Reshaping a nanobody against ClpS

Our starting design is a 120-residue nanobody, modeled with its three CDR loops and part of its framework against a mostly helical face of ClpS, the ATP-dependent Clp protease adapter from the Rhizobium/Agrobacterium group. Both the structures and the effects on binding we discuss are computed, and none has been checked by experiment.

Here is the target: MANGTTVKPKTITTPKLERPKLYKVILFNDDYTPREFVTLVLKVVFRIGEDAGHRVMMTAHRLGSCVVIVCAKDIAETKVTEAMDLAKEAGFPLMFKAEPEE

And here is the starting nanobody: QVQLQESGGGLVQAGGSLRLSCAASGSIFSIEFAGWYRQAPGKQRELVAHSGDDGSTGYADSVKGRFTISRDNAKNTVYLQMNSLKPEDTAVYYCNAIVELISGRYGSYWGQGTQVTVSS

Predicted structure:
Amino acid sequence: MANGTTVKPKTITTPKLERPKLYKVILFNDDYTPREFVTLVLKVVFRIGEDAGHRVMMTAHRLGSCVVIVCAKDIAETKVTEAMDLAKEAGFPLMFKAEPEE
Amino acid sequence: QVQLQESGGGLVQAGGSLRLSCAASGSIFSIEFAGWYRQAPGKQRELVAHSGDDGSTGYADSVKGRFTISRDNAKNTVYLQMNSLKPEDTAVYYCNAIVELISGRYGSYWGQGTQVTVSS
Repeated sequence: MANGTTVKPKTITTPKLERPKLYKVILFNDDYTPREFVTLVLKVVFRIGEDAGHRVMMTAHRLGSCVVIVCAKDIAETKVTEAMDLAKEAGFPLMFKAEPEE
Repeated sequence: QVQLQESGGGLVQAGGSLRLSCAASGSIFSIEFAGWYRQAPGKQRELVAHSGDDGSTGYADSVKGRFTISRDNAKNTVYLQMNSLKPEDTAVYYCNAIVELISGRYGSYWGQGTQVTVSS
């Protein structure tokens, strides 16, 4: 009789790989913030070039809002804070929000 | 780092003119946005005039037609020409600039202010 250890088959539970929850950063239209300031914030905070920034701004004007970027929660919240602080400091009512992207 | 310094304030009679300067010093690549603000005693600071890097400008209703913002990018200097001054224009005037640094980073900077006093 072999003096071996019989290895039982193990049930391999596949770990569920949870994707990081992504967040949309949304720009809201307003009638008071100058166009050049909106595009500047999109450039300096979100690194969006002038052509893409113009399209975001025009979409927000037409539809009331526009998604700017989709990223991880901590990045989205940090960039919203940076953008809102610039706007508040300059005296403009420019608004951004971070929302889950389901 | 960047430092902004306002100059050109002082005492002037109503109907007179003043030209304010805001000189930016430091490792500046470009001034992307500039604003002139004012604060009278007991009042909130208000935006008076602003200029974008594309040459666009805007003004508070209370100063339209009387004040002109301009800039000399070679000198990293922003100006506010104030004409037809009224006693209501009496305030400390501050400049703000959003600046691209030579490093490629951006920063928002404020001057310490210059007093403008308009007498009747």

Residues are numbered sequentially along each chain, without an antibody numbering scheme. In the middle of the interface, the nanobody's Phe33, Leu47, His50 and Ile98 cover a hydrophobic patch made of the target's Pro34, Phe37, Leu40 and Phe92. Around it, the nanobody's Glu32 pairs with target Lys43, Asp54 and Ser56 meet target Glu36, and Tyr106 rests on target Val44. Its Ser108 and Trp110 hydrogen-bond to target Glu89, and Tyr37 to the backbone of target Ala90. Each trial makes substitutions in the parent sequence, meaning the best design so far, and is compared with it.

Trial 1, S56F + Y106F, gives a large predicted loss. In the parent sequence, Ser56 in CDR2 hydrogen-bonds to target Glu36, and Tyr106 in CDR3 lies against target Val44. Both substitutions remove a hydroxyl, and the first puts a bulky ring beside a carboxylate. The variant has no reliable modeled pose, so we cannot see which matters more.

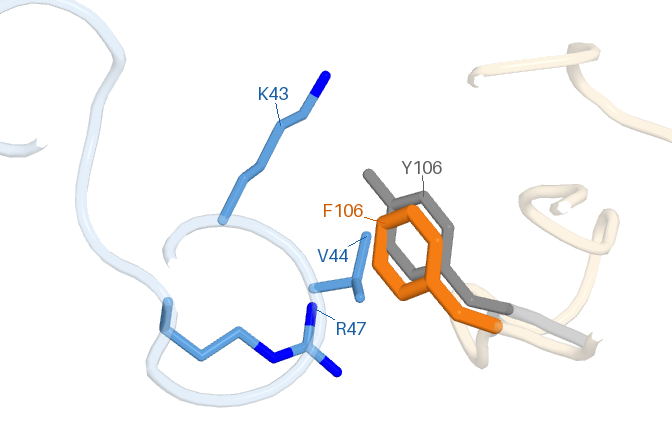
Y106F near target Lys43, Val44 and Arg47, with the old side chain gray, the new one orange and target residues blue, as in all close-ups. Here and below, any dashes link polar atoms that lie close in one sampled model; the description keeps to bonds found in a majority of the models.

With H50T + I98V in trial 2, computed binding goes down sharply. The nanobody's His50 covers target Pro34 and Phe92, while Ile98 covers target Phe37 and Leu40. Smaller side chains may leave this patch underfilled, though the variant's placement is too uncertain to show it.

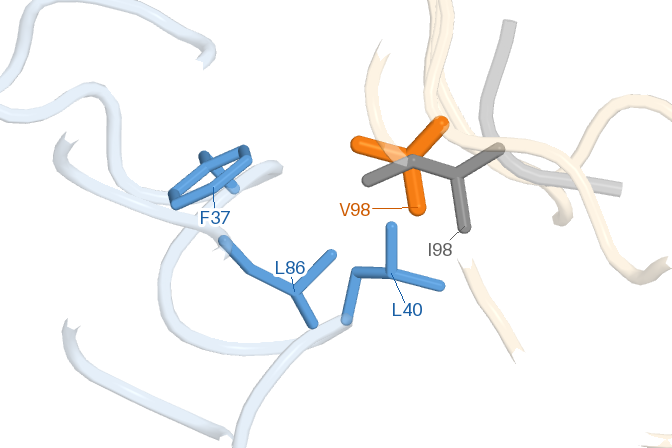
I98V with target Phe37, Leu40 and Leu86.

Trial 3, F33L + S108D, comes out far behind in the prediction. Phe33 in CDR1 normally nestles against target Phe37 and Phe92, and Ser108 in CDR3 bonds to target Glu89. No dependable pose emerges, but losing an aromatic ring and setting one acid beside another are both plausible costs.

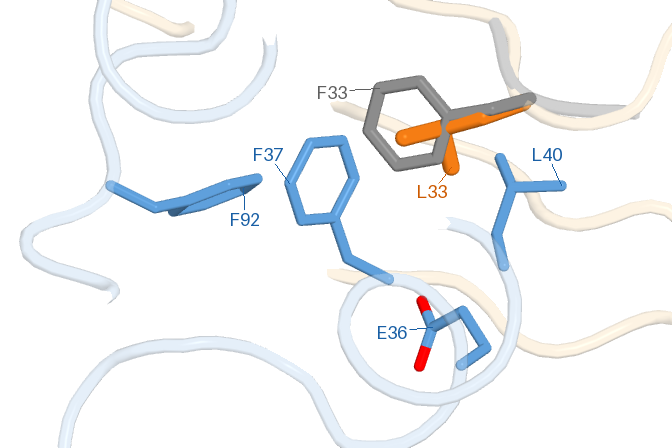
F33L laid onto the earlier design's pose, with target Glu36, Phe37, Leu40 and Phe92.

In trial 4, F33M + S56T is predicted to destabilize the complex. Flexible methionine may replace the ring poorly against the target's two phenylalanines, and threonine adds a branch to the serine that bonds to target Glu36. The new contacts remain unresolved.

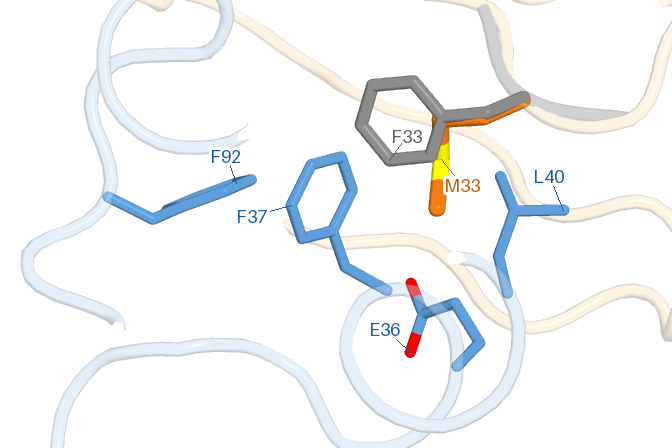
F33M superimposed on the earlier pose, beside target Glu36, Phe37, Leu40 and Phe92.

Trial 5 makes a single substitution, E32W, and the predicted loss is large. Glu32 in CDR1 lies along target Leu40 and forms a salt bridge with target Lys43. Tryptophan cannot supply that charge, a likely reason why the model finds no convincing placement.

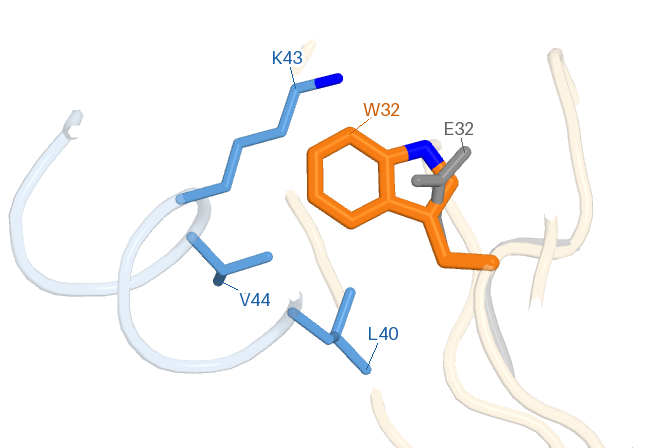
E32W with target Leu40, Lys43 and Val44.

F33D + S108A, in trial 6, is predicted to destabilize the complex severely. Aspartate puts a charge where the nanobody meets target Phe37 and Phe92, and alanine lacks the hydroxyl that bonds to target Glu89. Either could hurt, and there is no trustworthy pose to consult.

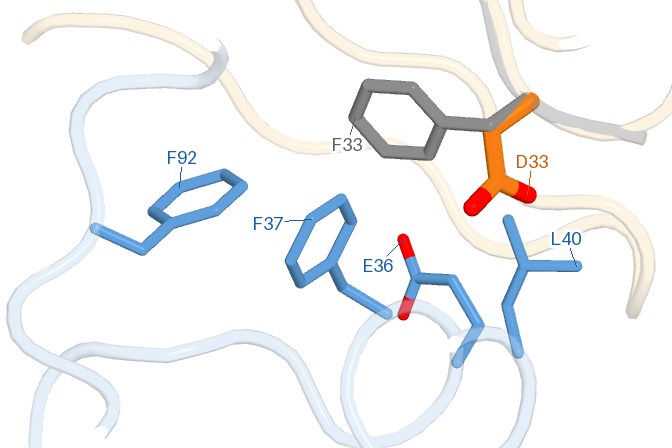
F33D laid onto the earlier pose, among target Glu36, Phe37, Leu40 and Phe92.

Trial 7 is E32D + S56T, and computed binding goes down steeply. Both substitutions look conservative, yet the pose becomes uncertain. Aspartate is one carbon shorter than glutamate and may struggle to reach past target Leu40 to Lys43, although the threonine facing target Glu36 could also be responsible.

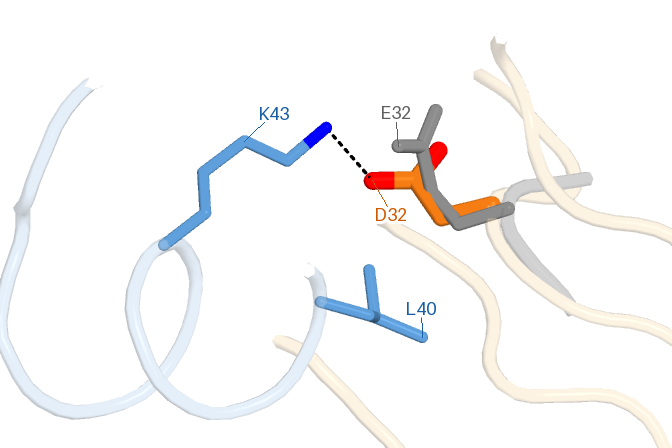
E32D beside target Leu40 and Lys43.

In trial 8, D53L comes out ahead in the prediction. Asp53 in CDR2 has no lasting contact with the target, and leucine only grazes target Glu36, so the contacts explain little. Perhaps it helps to remove a negative charge from a loop facing an acid. Leu53 joins the parent sequence.

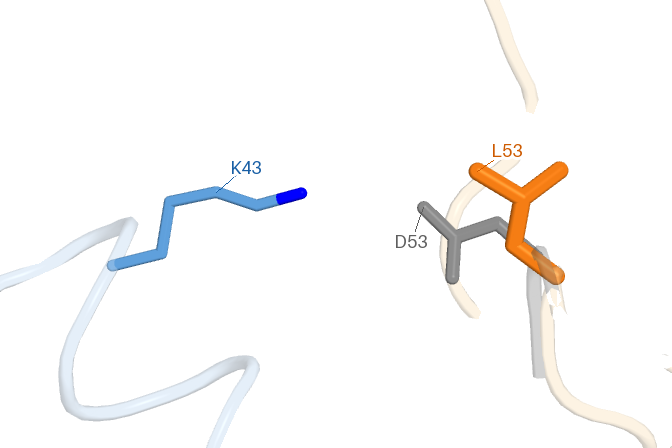
D53L with target Lys43.

Trial 9, S51N + S56L, brings a large predicted loss. The nanobody's Ser51 makes no persistent target contact, while Ser56 offers target Glu36 a side-chain hydrogen bond that leucine cannot. With no reliable pose, a disturbance of CDR2 by the asparagine is also possible.

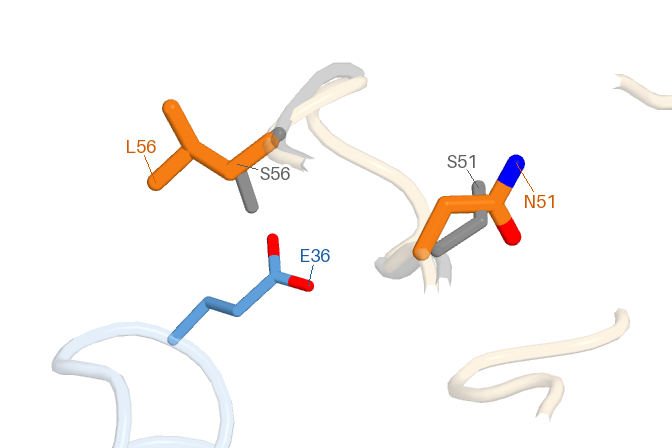
S51N + S56L laid onto the earlier pose, near target Glu36.

L53I + S108A, in trial 10, falls far behind in the prediction. Ile53 loses the faint contact with target Glu36, and Ala108 merely brushes target Leu86 and Glu89, where serine made a hydrogen bond to Glu89. That missing bond is the clearest difference, but the substitutions are not tested apart.

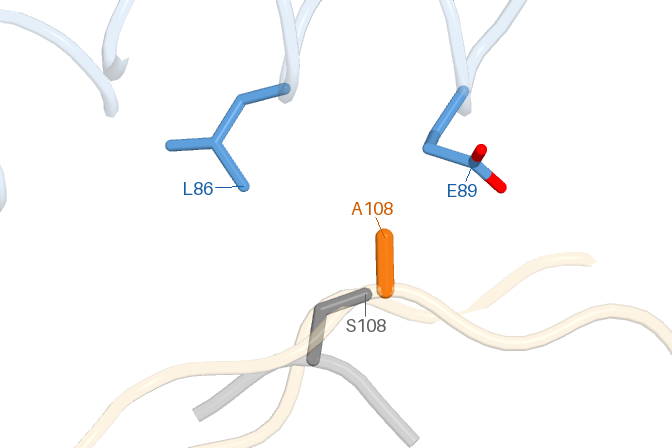
S108A with target Leu86 and Glu89.

For trial 11, L53M + Y106E, the predicted loss is again large. The nanobody's Leu53 has little contact to give up, whereas Tyr106 lies against target Lys43 and Val44. Glutamate might seem to suit a lysine, but it is a poor cover for valine. The variant cannot be placed with confidence, so this remains conjecture.

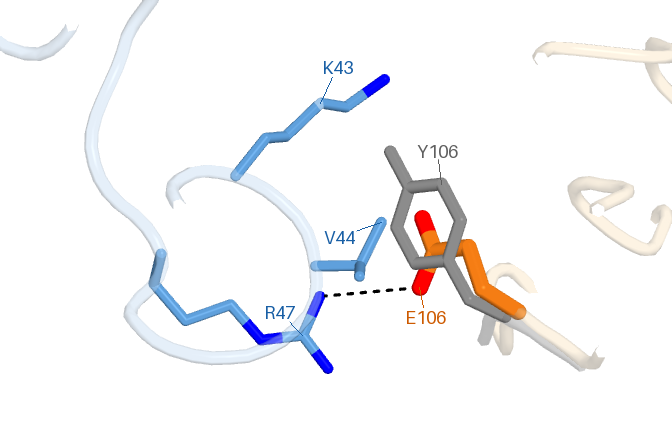
Y106E near target Lys43, Val44 and Arg47.

Trial 12, F33W + D54S, gives a large predicted gain. In the parent sequence, Phe33 touches target Phe37, Leu40 and Phe92. Tryptophan's double ring keeps all three and extends to target Pro34 and Glu36. Meanwhile Asp54, whose charge sat close to that same Glu36, becomes a serine that hydrogen-bonds to it through both side chain and backbone. Fuller packing and relief of repulsion probably both contribute, and both substitutions are carried forward.

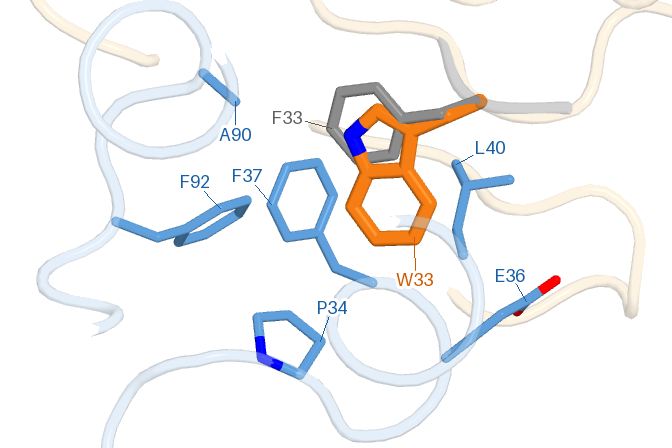
F33W with target Pro34, Glu36, Phe37, Leu40, Ala90 and Phe92.

Trial 13 is the reversal W33F, and computed binding goes down. The smaller ring holds target Phe37 and Phe92 but lets go of Pro34, Glu36 and Leu40. Since Ser54 stays in place, this isolates a contribution from the tryptophan, most likely its wider coverage.

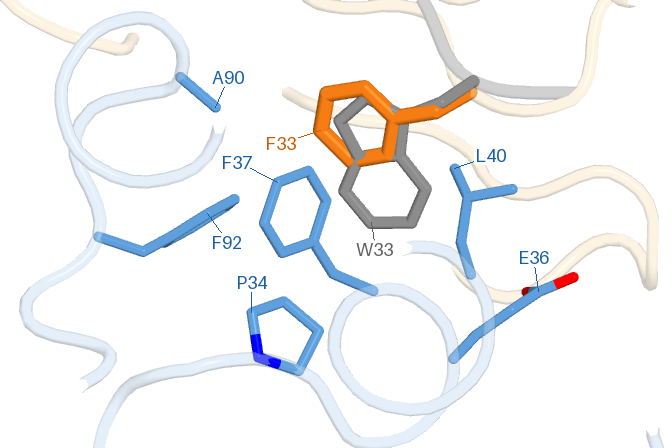
W33F among target Pro34, Glu36, Phe37, Leu40, Ala90 and Phe92.

In trial 14, W33Y + S56H is predicted to destabilize the complex greatly. Tyrosine offers the hydrophobic patch less ring surface and a polar tip, while histidine is much bulkier than the serine bonding to target Glu36. The model settles on no clear pose.

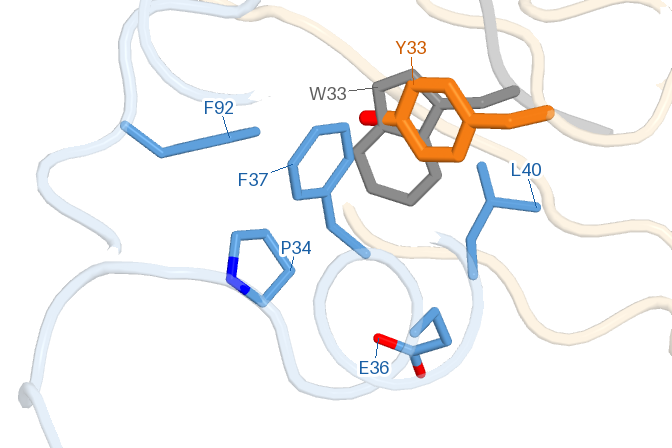
W33Y with target Pro34, Glu36, Phe37, Leu40 and Phe92.

W33F + V99I, in trial 15, comes out behind in the prediction. Phe33 retains target Leu40 this time, along with Phe37 and Phe92, but still misses Pro34 and Glu36. Neither valine nor isoleucine at CDR3 position 99 steadily touches the target, so the result is consistent with the cost of W33F alone.

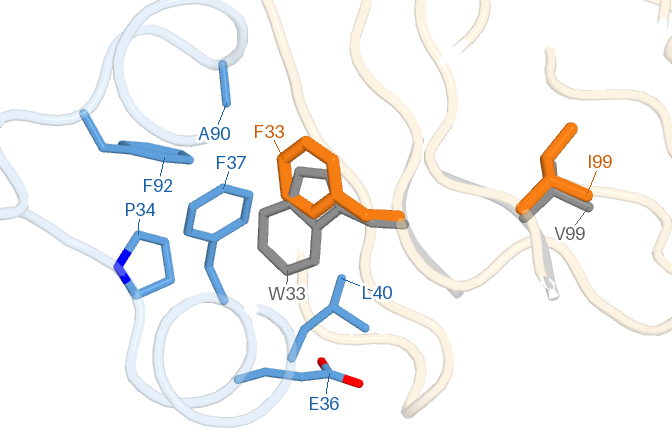
W33F + V99I, with target Pro34, Glu36, Phe37, Leu40, Ala90 and Phe92.

Trial 16, I98L + S108T, leaves computed binding essentially unchanged. Leu98 keeps target Leu40 and Leu86 while losing Phe37, and Thr108 preserves the hydrogen bond to target Glu89. Elsewhere, the nanobody's Ser56 adds packing and a backbone bond to target Glu36. Similar chemistry seems tolerated here, and the parent sequence stays as it is.

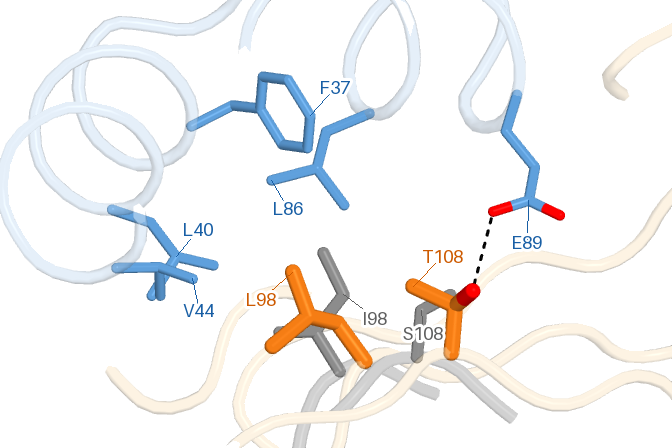
I98L + S108T with target Phe37, Leu40, Val44, Leu86 and Glu89.

With S54K + E100I, trial 17 is predicted to stabilize the complex. Lys54 gives up serine's side-chain bond to target Glu36 but keeps the backbone bond, lies along that glutamate and reaches target Glu50 with a salt bridge. In CDR3, Glu100 had no steady partner, whereas Ile100 packs against target Val44. The nanobody's Gly55 and Ser56 also gain backbone bonds to Glu36, as Ser56 trades its side-chain bond for packing. Either substitution could account for the gain, and both enter the parent sequence.

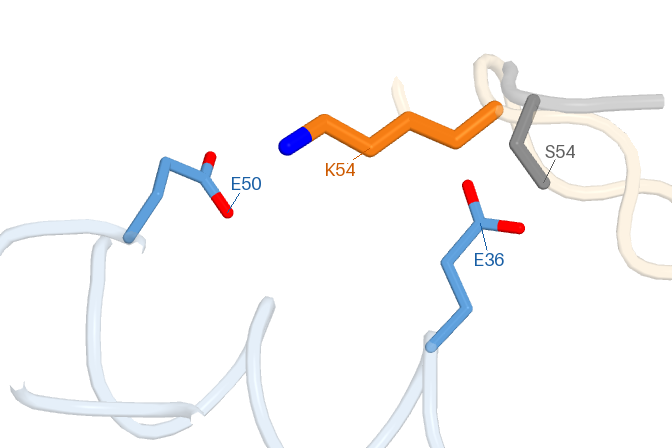
S54K with target Glu36 and Glu50.

Trial 18, L53F + S108R, comes out about level in the prediction. Phe53 keeps the backbone bond that Leu53 now makes to target Glu36. Arg108 turns the hydrogen bond with target Glu89 into a salt bridge, bonds to the backbone of target Asp85, and leans on Asp85 and Leu86. However, Gly55 loses its bond to target Glu36 and Ile100 leaves target Val44, which may cancel the benefit. We keep the parent sequence.

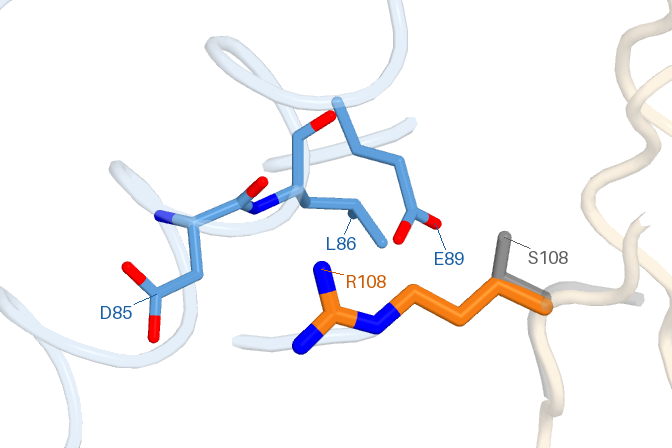
S108R with target Asp85, Leu86 and Glu89.

In trial 19, L53F + I98P produces a large predicted loss. Phe53 again keeps its backbone bond, while Pro98 holds target Leu40 and Leu86 but loses Phe37. Although Ser56 regains a side-chain bond to target Glu36, Gly55 loses its backbone bond, and Tyr106 loses the hydrogen bond and packing it has in the parent sequence with target Glu82. Leu98 also lost Phe37 without an overall penalty, so we might suspect that proline distorts CDR3, though it is never tested alone.

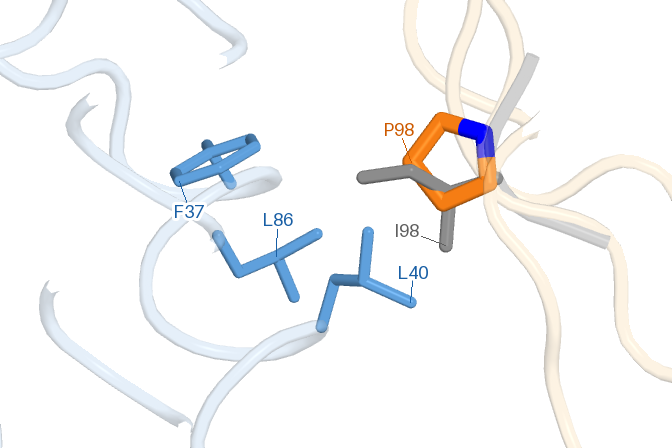
I98P with target Phe37, Leu40 and Leu86.

The best design overall is therefore the one from trial 17, carrying F33W + D53L + D54K + E100I relative to the start. It has a confidently modeled interface and comes out far ahead of the starting design in the prediction.

Its sequence is: QVQLQESGGGLVQAGGSLRLSCAASGSIFSIEWAGWYRQAPGKQRELVAHSGLKGSTGYADSVKGRFTISRDNAKNTVYLQMNSLKPEDTAVYYCNAIVILISGRYGSYWGQGTQVTVSS

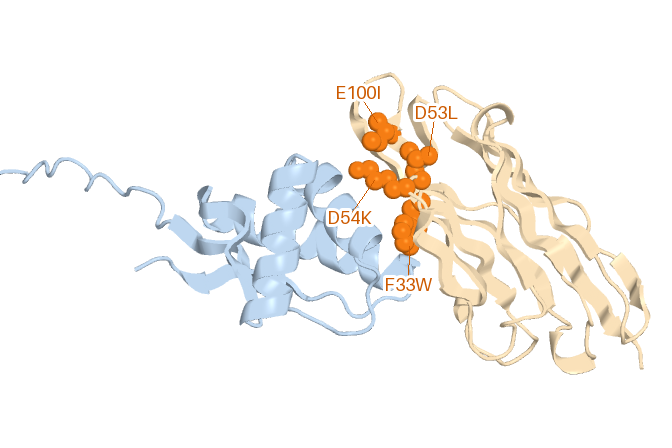
The whole final complex, with the target pale blue, the nanobody pale orange and the side chains that differ from the start as orange spheres.

So what does ClpS want from a binder? The predictions favor broad hydrophobic cover of its Pro34, Phe37, Leu40 and Phe92, best supplied here by tryptophan at nanobody position 33. Leu47, His50 and an aliphatic residue at 98 complete that cover, while Ile100 and Tyr106 extend it to target Val44, with the tyrosine also reaching Val45, Glu82 and Leu86.

Around the rim, the predictions favor matching the target's charges. Nanobody Glu32 answers target Lys43. Positions 53 to 56 offer backbone hydrogen bonds to target Glu36 and do best without their aspartates, with Lys54 reaching target Glu50. Target Glu89 takes hydrogen bonds from Trp110 and from position 108, where serine, threonine and arginine all appear acceptable, and Tyr37 holds the backbone of target Ala90.

The predictions argue against a smaller side chain at nanobody position 33, replacing Glu32, and placing acids opposite the target's acids. More tentatively, since these were only tried in pairs, they discourage replacing Ser56 or Tyr106, shrinking His50 or Ile98, putting proline at 98, and leaving position 108 without a hydrogen-bond donor.